The target is bacterial nitrogen regulatory protein P-II.

Target sequence: MKKLEIIIKPEKLEDLKMILDECKANGIMITNIMGYGNQKGYKQVYRGAEYNVNLLPKVKVETVVDNPIAETIVTKVVNEINTGNYGDGKIFIYDLEDAVRIRTGERGTEAL

Starting nanobody, numbered sequentially: QVQLVESGGGLVQAGGSLRLSCAASESLSSFFMVGWFRQAPGPEREFVATILVETGVTYYRNSVKGRFTISRDNAKNTVYLQMNNMKPEDTAVYYCAAKKPDSTGRTGRYQYWGQGTQVTVSS

This is the structural model for those sequences.
């Protein structure tokens, strides 16, 4: 089992939801976050002065899936979310030791 | 005007091999991703393989991993799909597709598509 933690631009959330639905990733968690980058931000002009904007809104989407489904999701996200620009996001992939469905006590992939 | 031209399709026996070529009308370095899709008779075009041009990193559909290899020759502006141990379910029209960076960040779709080449795997 894998836990996927997918961090993307807010405007890509609907595209990501479609990908996860196509892959039948049941149960997703969505959190609004602020991303802080040490690399290239973008410049914003305010009252004629330039500023670096390096604290940006992002969306974190988490889901737990079987290993084949995780690989399919990663591949689809790279294909469909990637614009070739900085700030497209990252996917963190975790090995999940176990999962438990509270109602039934089922463990592992049966709990998903 | 970007053009992608596929070649190398045809008839192959199950278990056989075939190599597709996708010749681009401009330098591969102008794209950040080049990939292969296929469409069997039926509803939808499905992803097969892609290569990120700058890094050489590759991704594959699960069902073709270990059998298919995407590669590129920058000097020839060509991307290849080597298909080994072919199966009847690999029968489809294969399309080359490519993306250029989008400065607005609004689209992640493949923008450029070839005409397709037929691949048929017989029993």
């Amino acid at each position: 089992m894998k836990k996927l933690e997918i961090i993307i631009k807010p405007e890509k959330l609907e595209d990501l939801k479609m990908i996860l639905d196509e892959c039948k990733a049941n149960g997703i968690m969505i959190t609004n976050i602020m991303g802080y980058g040490n690399q290239k931000g973008y410049k914003q002009v305010y009252r004629g002065a330039e500023y670096n904007v390096n604290l940006l809104p992002k969306v974190k989407v988490e889901t737990v899936v079987d290993n084949p489904i995780a690989e399919t999701i990663v591949t689809k996200v790279v294909n469909e979310i990637n614009t070739g620009n900085y700030g497209d996001g990252k996917i963190f992939i975790y090995d999940l030791e176990d999962a438990v469905r509270i109602r039934t006590g089922e463990r592992g992939t049966e709990a998903l | 005007q970007v053009q992608l031209v596929e070649s190398g399709g045809g008839l192959v026996q199950a278990g056989g091999s075939l190599r597709l070529s996708c010749a681009a009308s401009e330098s591969l370095s102008s794209f950040f991703m080049v990939g292969w899709f296929r469409q069997a008779p039926g509803p939808e075009r499905e992803f097969v393989a892609t290569i990120l041009v700058e890094t050489g990193v590759t991704y594959y559909r699960n069902s073709v991993k270990g059998r298919f290899t995407i590669s590129r020759d920058n000097a020839k502006n060509t991307v290849y799909l080597q298909m080994n141990n072919m199966k009847p379910e690999d029968t489809a029209v294969y399309y080359c597709a490519a993306k250029k960076p989008d400065s607005t960040g609004r689209t992640g779709r493949y923008q450029y598509w070839g005409q397709g080449t037929q691949v048929t795997v017989s029993s």

Nothing was measured at the bench; all structures and effects on binding are a model's predictions.

### Round 1: Ser103→Gly + Gly108→Pro

In the binder's CDR3, Ser103 had no steady partner, and Gly108 only grazed target Lys12, Asn79, Glu80 and Asn82. Predicted engagement was reduced, so the starting design remained the incumbent. Pro108 packed against target Asn82 and Thr83, but binder Met33 and Lys99 lost contacts with Asn82, which may have outweighed the gain.

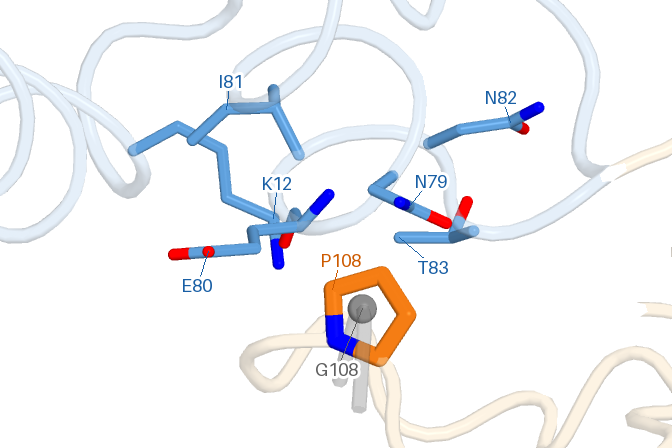
Gly108→Pro near target Asn82 and Thr83, with the old residue gray, the new one orange and the target blue. Dashes in these pictures mark polar contacts in a single prediction; the text follows the consensus of the predictions, so the two can differ.

### Round 2: Thr107→Asn + Gly108→Ser

Binder Thr107 only brushed target Lys12, and Gly108 was just as loosely engaged. The pair was predicted to stabilize binding and became the incumbent. Ser108 hydrogen-bonded to target Lys12 and the Glu80 backbone and packed against Ile81, while binder Gly105 gained a backbone bond to target Lys9. Asn107 hardly touched the target, so the new hydroxyl is the likelier contributor, though it was not tested alone.

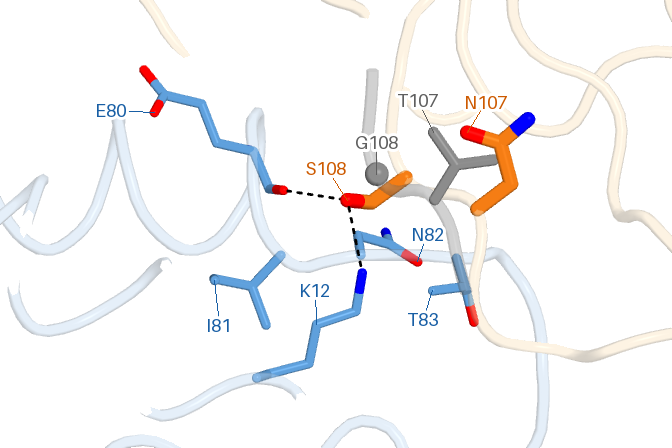
Thr107→Asn + Gly108→Ser near target Lys12, Glu80, Ile81 and Thr83.

### Round 3: Lys99→Ser + Tyr110→Asp

In CDR3, Lys99 hydrogen-bonded to the backbone of target Asn79 and Asn82, and Tyr110 both bonded to and leaned on Asn79. The result was a large predicted loss against the incumbent, with no reliable pose. Serine probably cannot reach those carbonyls, and aspartate has no ring to pack with.

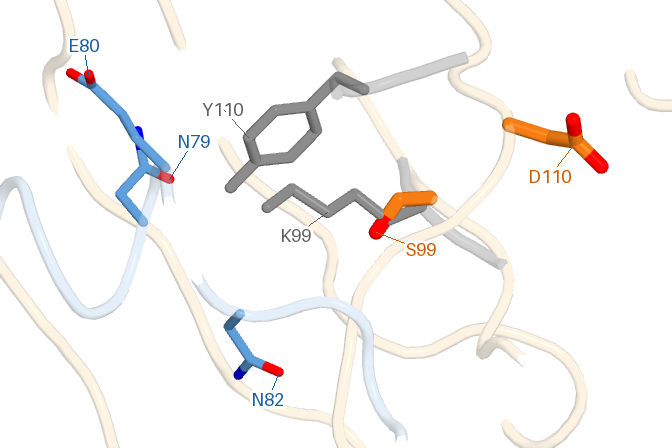
Lys99→Ser + Tyr110→Asp overlaid on the earlier pose, near target Asn79, Glu80 and Asn82.

### Round 4: Phe32→Tyr + Ser108→Gln

Phe32 in CDR1 lay against target Asn82, Thr83 and Gly84, while binder Ser108 bridged target Lys12 and Glu80. Modelled affinity fell sharply. Gln108 bonded to target Lys12 and Asp15 but left Glu80 and Ile81, and Tyr32 lost Thr83. The longer side chains may have shifted the loops, since the Gly105 bond to target Lys9 also disappeared.

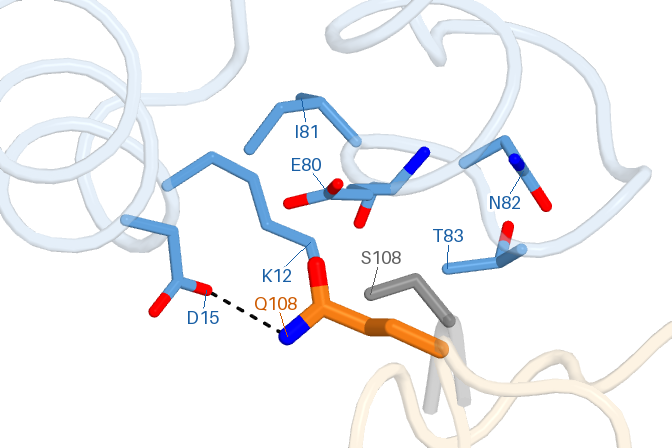
Ser108→Gln near target Lys12, Asp15, Glu80 and Ile81.

### Round 5: Gly105→His + Ser108→Tyr

Binder Gly105 used its backbone to bond to target Lys9 and Thr83, and Ser108 sat against target Ile81. The computed effect on binding was strongly negative, and the variant could not be placed confidently. Two rings may be too bulky where CDR3 approaches so closely.

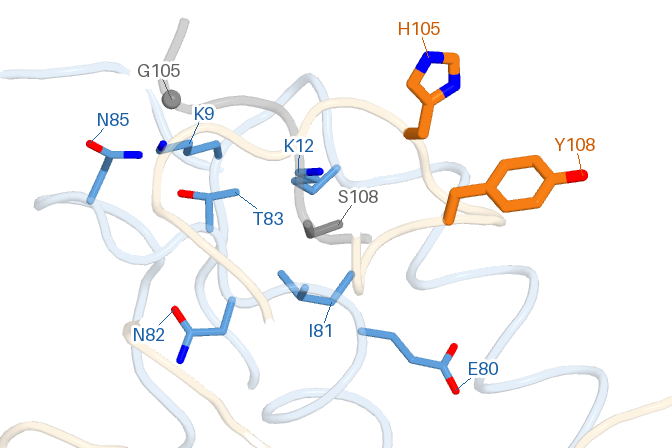
Gly105→His + Ser108→Tyr overlaid on the earlier pose, near target Lys9, Lys12 and Thr83.

### Round 6: Thr50→Leu + Arg106→Leu

Thr50 in CDR2 scarcely reached target Asn79, while Arg106 in CDR3 formed a salt bridge with target Glu11. This pair improved predicted binding and was carried forward. Leu50 packed against target Val78 and Asn79, plausibly filling space that threonine left open. Leu106 kept the packing on Glu11 and a backbone bond to target Lys12, so the salt bridge appeared dispensable here. Binder Ser103 also gained a backbone bond to target Asn85.

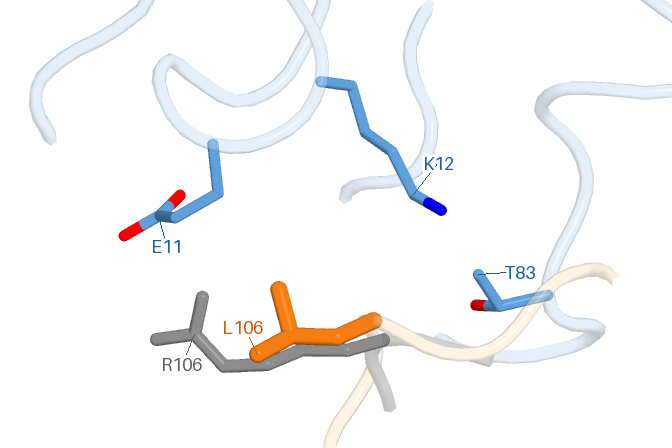
Arg106→Leu near target Glu11, Lys12 and Thr83.

### Round 7: Ser108→Arg + Tyr110→Phe

Binder Ser108 hydrogen-bonded to target Lys12 and Glu80, and Tyr110 to target Asn79. Predicted engagement dropped far below the new incumbent's, leaving no trustworthy pose. Arginine may crowd the site and repel Lys12, while phenylalanine lacks a hydroxyl to offer Asn79.

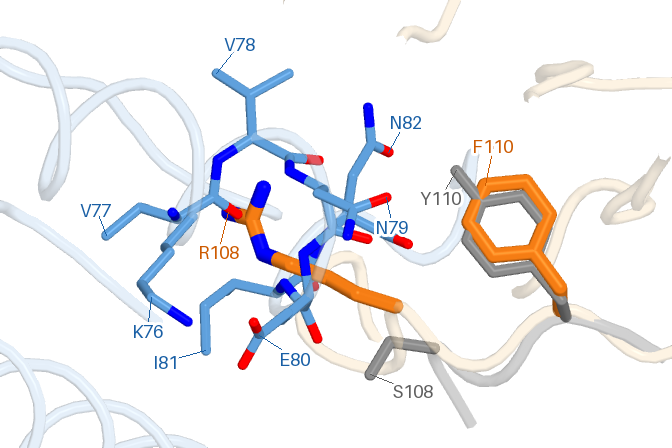
Ser108→Arg + Tyr110→Phe overlaid on the earlier pose, near target Asn79, Glu80 and Ile81.

### Round 8: Phe32→Lys + Pro101→Ser

Binder Phe32 covered the target loop from Asn82 to Gly84, with CDR3's Pro101 also resting on Gly84. The model judged the pair strongly destabilizing for binding and settled on no clear pose. Replacing both rings with polar side chains probably weakened packing over this loop.

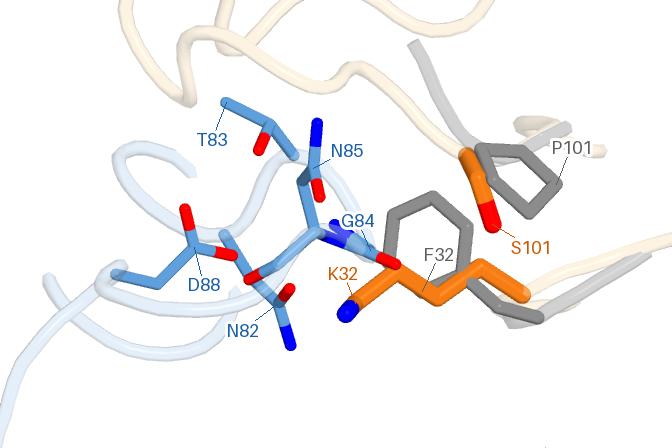
Phe32→Lys + Pro101→Ser overlaid on the earlier pose, near target Asn82, Thr83 and Gly84.

### Round 9: Ser103→Leu + Gly105→Asp

Both binder residues bonded through their backbones, Ser103 to target Asn85 and Gly105 to target Lys9. Predicted binding showed a heavy loss. No dependable structure emerged, but larger side chains may disturb the loop shape behind those bonds.

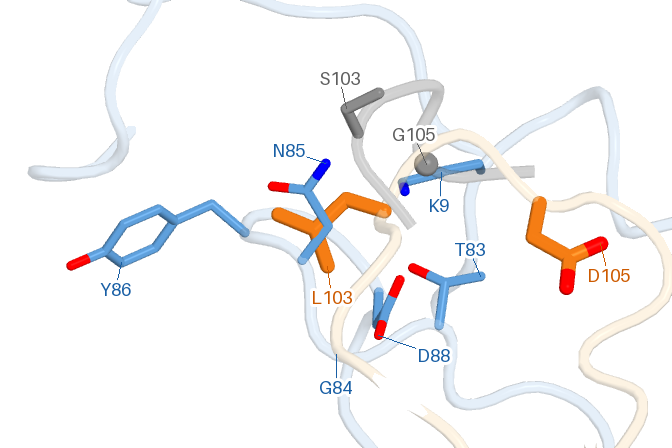
Ser103→Leu + Gly105→Asp overlaid on the earlier pose, near target Lys9, Asn85 and Asp88.

### Round 10: Met33→Tyr + Ser108→Asp

Met33 in CDR1 nestled against target Val78, Asn79 and Asn82, and Ser108 bonded to the target's Glu80 backbone. Computed affinity fell steeply, and the pose was uncertain. Aspartate cannot ordinarily donate a side-chain hydrogen bond to a carbonyl, and tyrosine may not fit where flexible methionine did.

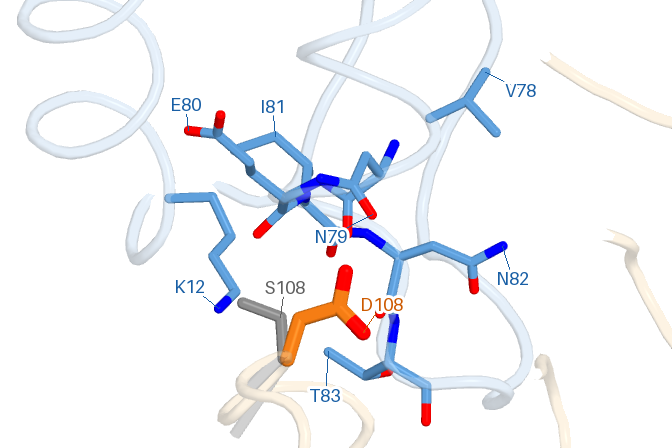
Ser108→Asp overlaid on the earlier pose, near target Lys12, Glu80 and Ile81.

### Round 11: Lys99→Phe + Ser108→Lys

Binder Lys99 and Ser108 together held the target backbone at Asn79, Glu80 and Asn82. The predicted effect was strongly negative, without a convincing placement. Likely reasons are that phenylalanine's ring has no donor and that Lys108 would meet a like charge in target Lys12.

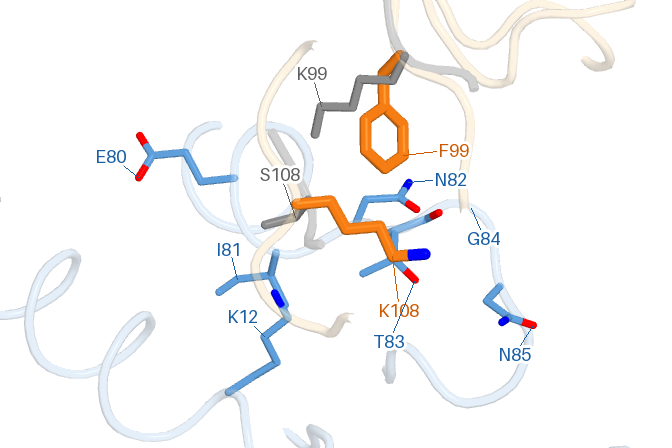
Lys99→Phe + Ser108→Lys overlaid on the earlier pose, near target Lys12, Glu80 and Asn82.

### Round 12: Leu106→Phe + Tyr110→Gln

Binder Leu106 rested on target Glu11, and Tyr110 on target Asn79. The changes severely impaired modelled binding, and no contacts could be assigned reliably. Glutamine can hydrogen-bond, but probably lacks tyrosine's reach and packing surface.

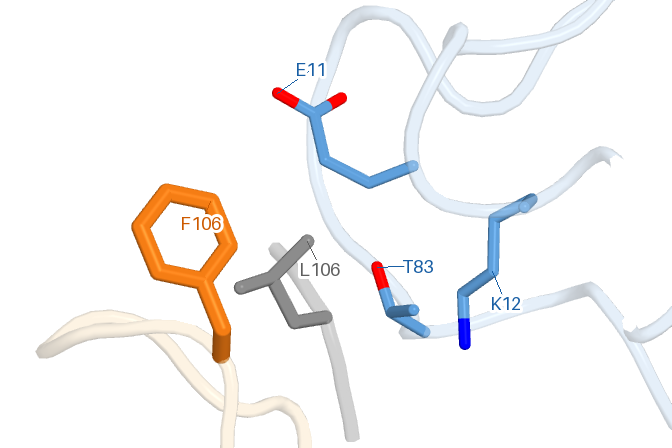
Leu106→Phe overlaid on the earlier pose, near target Glu11, Lys12 and Thr83.

### Round 13: Ser103→Asn + Tyr110→Lys

The binder's Ser103 backbone bonded to target Asn85, while Tyr110 engaged target Asn79. Predicted engagement was greatly reduced, with the pose unresolved. Losing tyrosine was again a plausible cause, although Asn103 could have contributed.

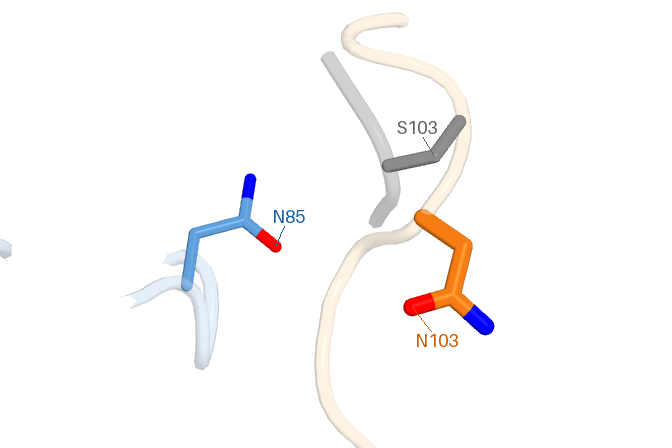
Ser103→Asn near target Asn85.

### Round 14: Asp102→Leu + Ser103→Thr

CDR3's Asp102 made backbone bonds to target Thr83 and Asn85, and Ser103 made another to Asn85. The computed verdict was destabilizing for binding. All those bonds vanished, along with binder Pro101's packing on target Gly84. This suggests that side chains can matter by shaping a loop even when its backbone makes the contacts.

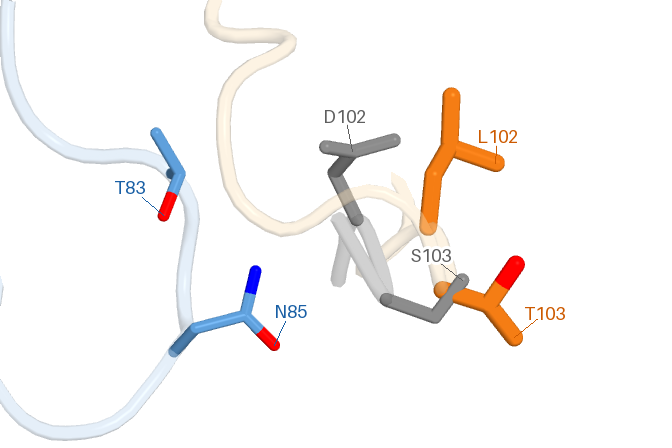
Asp102→Leu + Ser103→Thr near target Thr83 and Asn85.

### Round 15: Phe32→Leu + Gly105→Met

Binder Phe32 covered target Asn82 to Gly84, and Gly105 bonded to target Lys9. The result was a predicted loss relative to the incumbent. Both replacements kept those contacts, and Met105 added packing on target Asn85, so the local contacts do not explain it. The cost may lie elsewhere, as binder Met33 and Leu50 came away from target Val78, and Pro101 from Gly84.

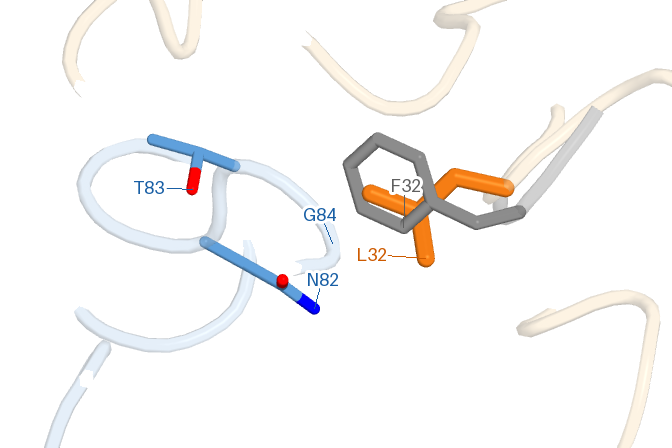
Phe32→Leu near target Asn82, Thr83 and Gly84.

### Round 16: Leu50→Ser + Leu106→Phe

Binder Leu50 pressed against target Val78 and Asn79, and Leu106 against target Glu11. Expected affinity dropped sharply. Phe106 preserved leucine's contacts, whereas Ser50 traded its packing for a hydrogen bond to Asn79, and binder Met33 and Tyr110 also lost packing. Reduced hydrophobic bulk at position 50 seems the likelier cause, though Phe106 cannot be cleared.

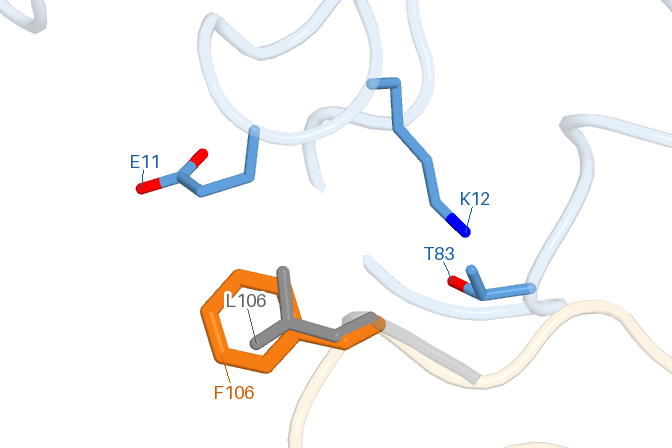
Leu106→Phe near target Glu11, Lys12 and Thr83.

### Round 17: Met33→Leu + Ser108→Gly

Binder Met33 touched target Val78, Asn79 and Asn82, while Ser108 linked target Lys12 and Glu80. The effect on predicted binding was strongly negative. Leu33 retained only Asn79, and Gly108 merely skimmed the surface. Binder Lys99, Pro101 and Ser103 each lost a contact too, suggesting a wider loosening of CDR3.

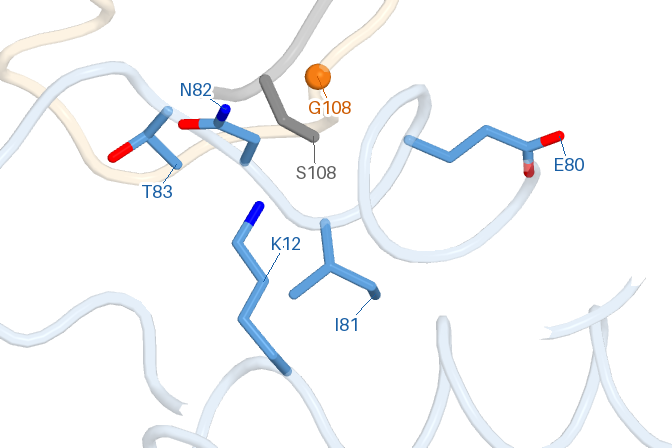
Ser108→Gly near target Lys12, Glu80, Ile81 and Thr83.

### What the predictions favor

The best design combined Thr107→Asn + Gly108→Ser from round 2 with Thr50→Leu + Arg106→Leu from round 6. It was predicted to bind far better than the start, with a confidently modelled interface.

Final sequence: QVQLVESGGGLVQAGGSLRLSCAASESLSSFFMVGWFRQAPGPEREFVALILVETGVTYYRNSVKGRFTISRDNAKNTVYLQMNNMKPEDTAVYYCAAKKPDSTGLNSRYQYWGQGTQVTVSS

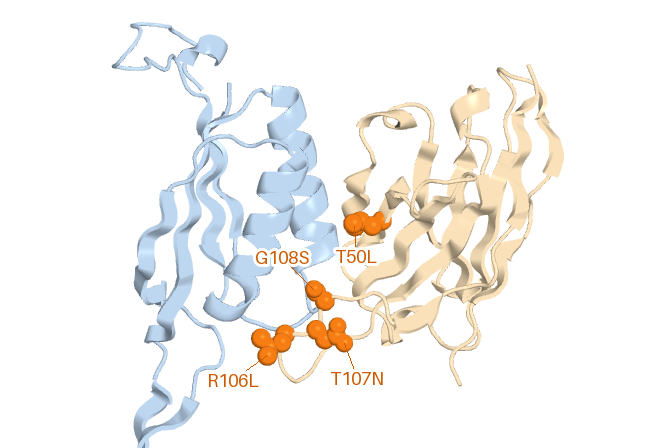
The final complex, with the target pale blue, the binder pale orange and side chains that differ from the start as orange spheres.

Every change came paired, so preferences at single positions are inferences. Along the target helix bearing Thr75, Val78 and Asn79, the predictions favor hydrophobic packing from binder Met33, Phe47, Leu50 and Tyr59. Binder Phe32 and Pro101 cover the following target loop. Framework Asn62 and Lys65 add polar contacts to target Pro68, Thr72 and Glu71, but were never varied.

The favored polar groups on the binder are a long donor at 99 for the target's backbone carbonyls, a tyrosine at 110 for target Asn79, and a small hydroxyl side chain at 108 between target Lys12 and Glu80. Leucine suffices at 106, even opposite a glutamate. The predictions argue against bulky, charged or absent side chains at 108, a small polar residue at 50, and replacing Lys99 or Tyr110. They also favor keeping binder Asp102, Ser103 and Gly105, whose backbones bond to target Thr83, Asn85 and Lys9.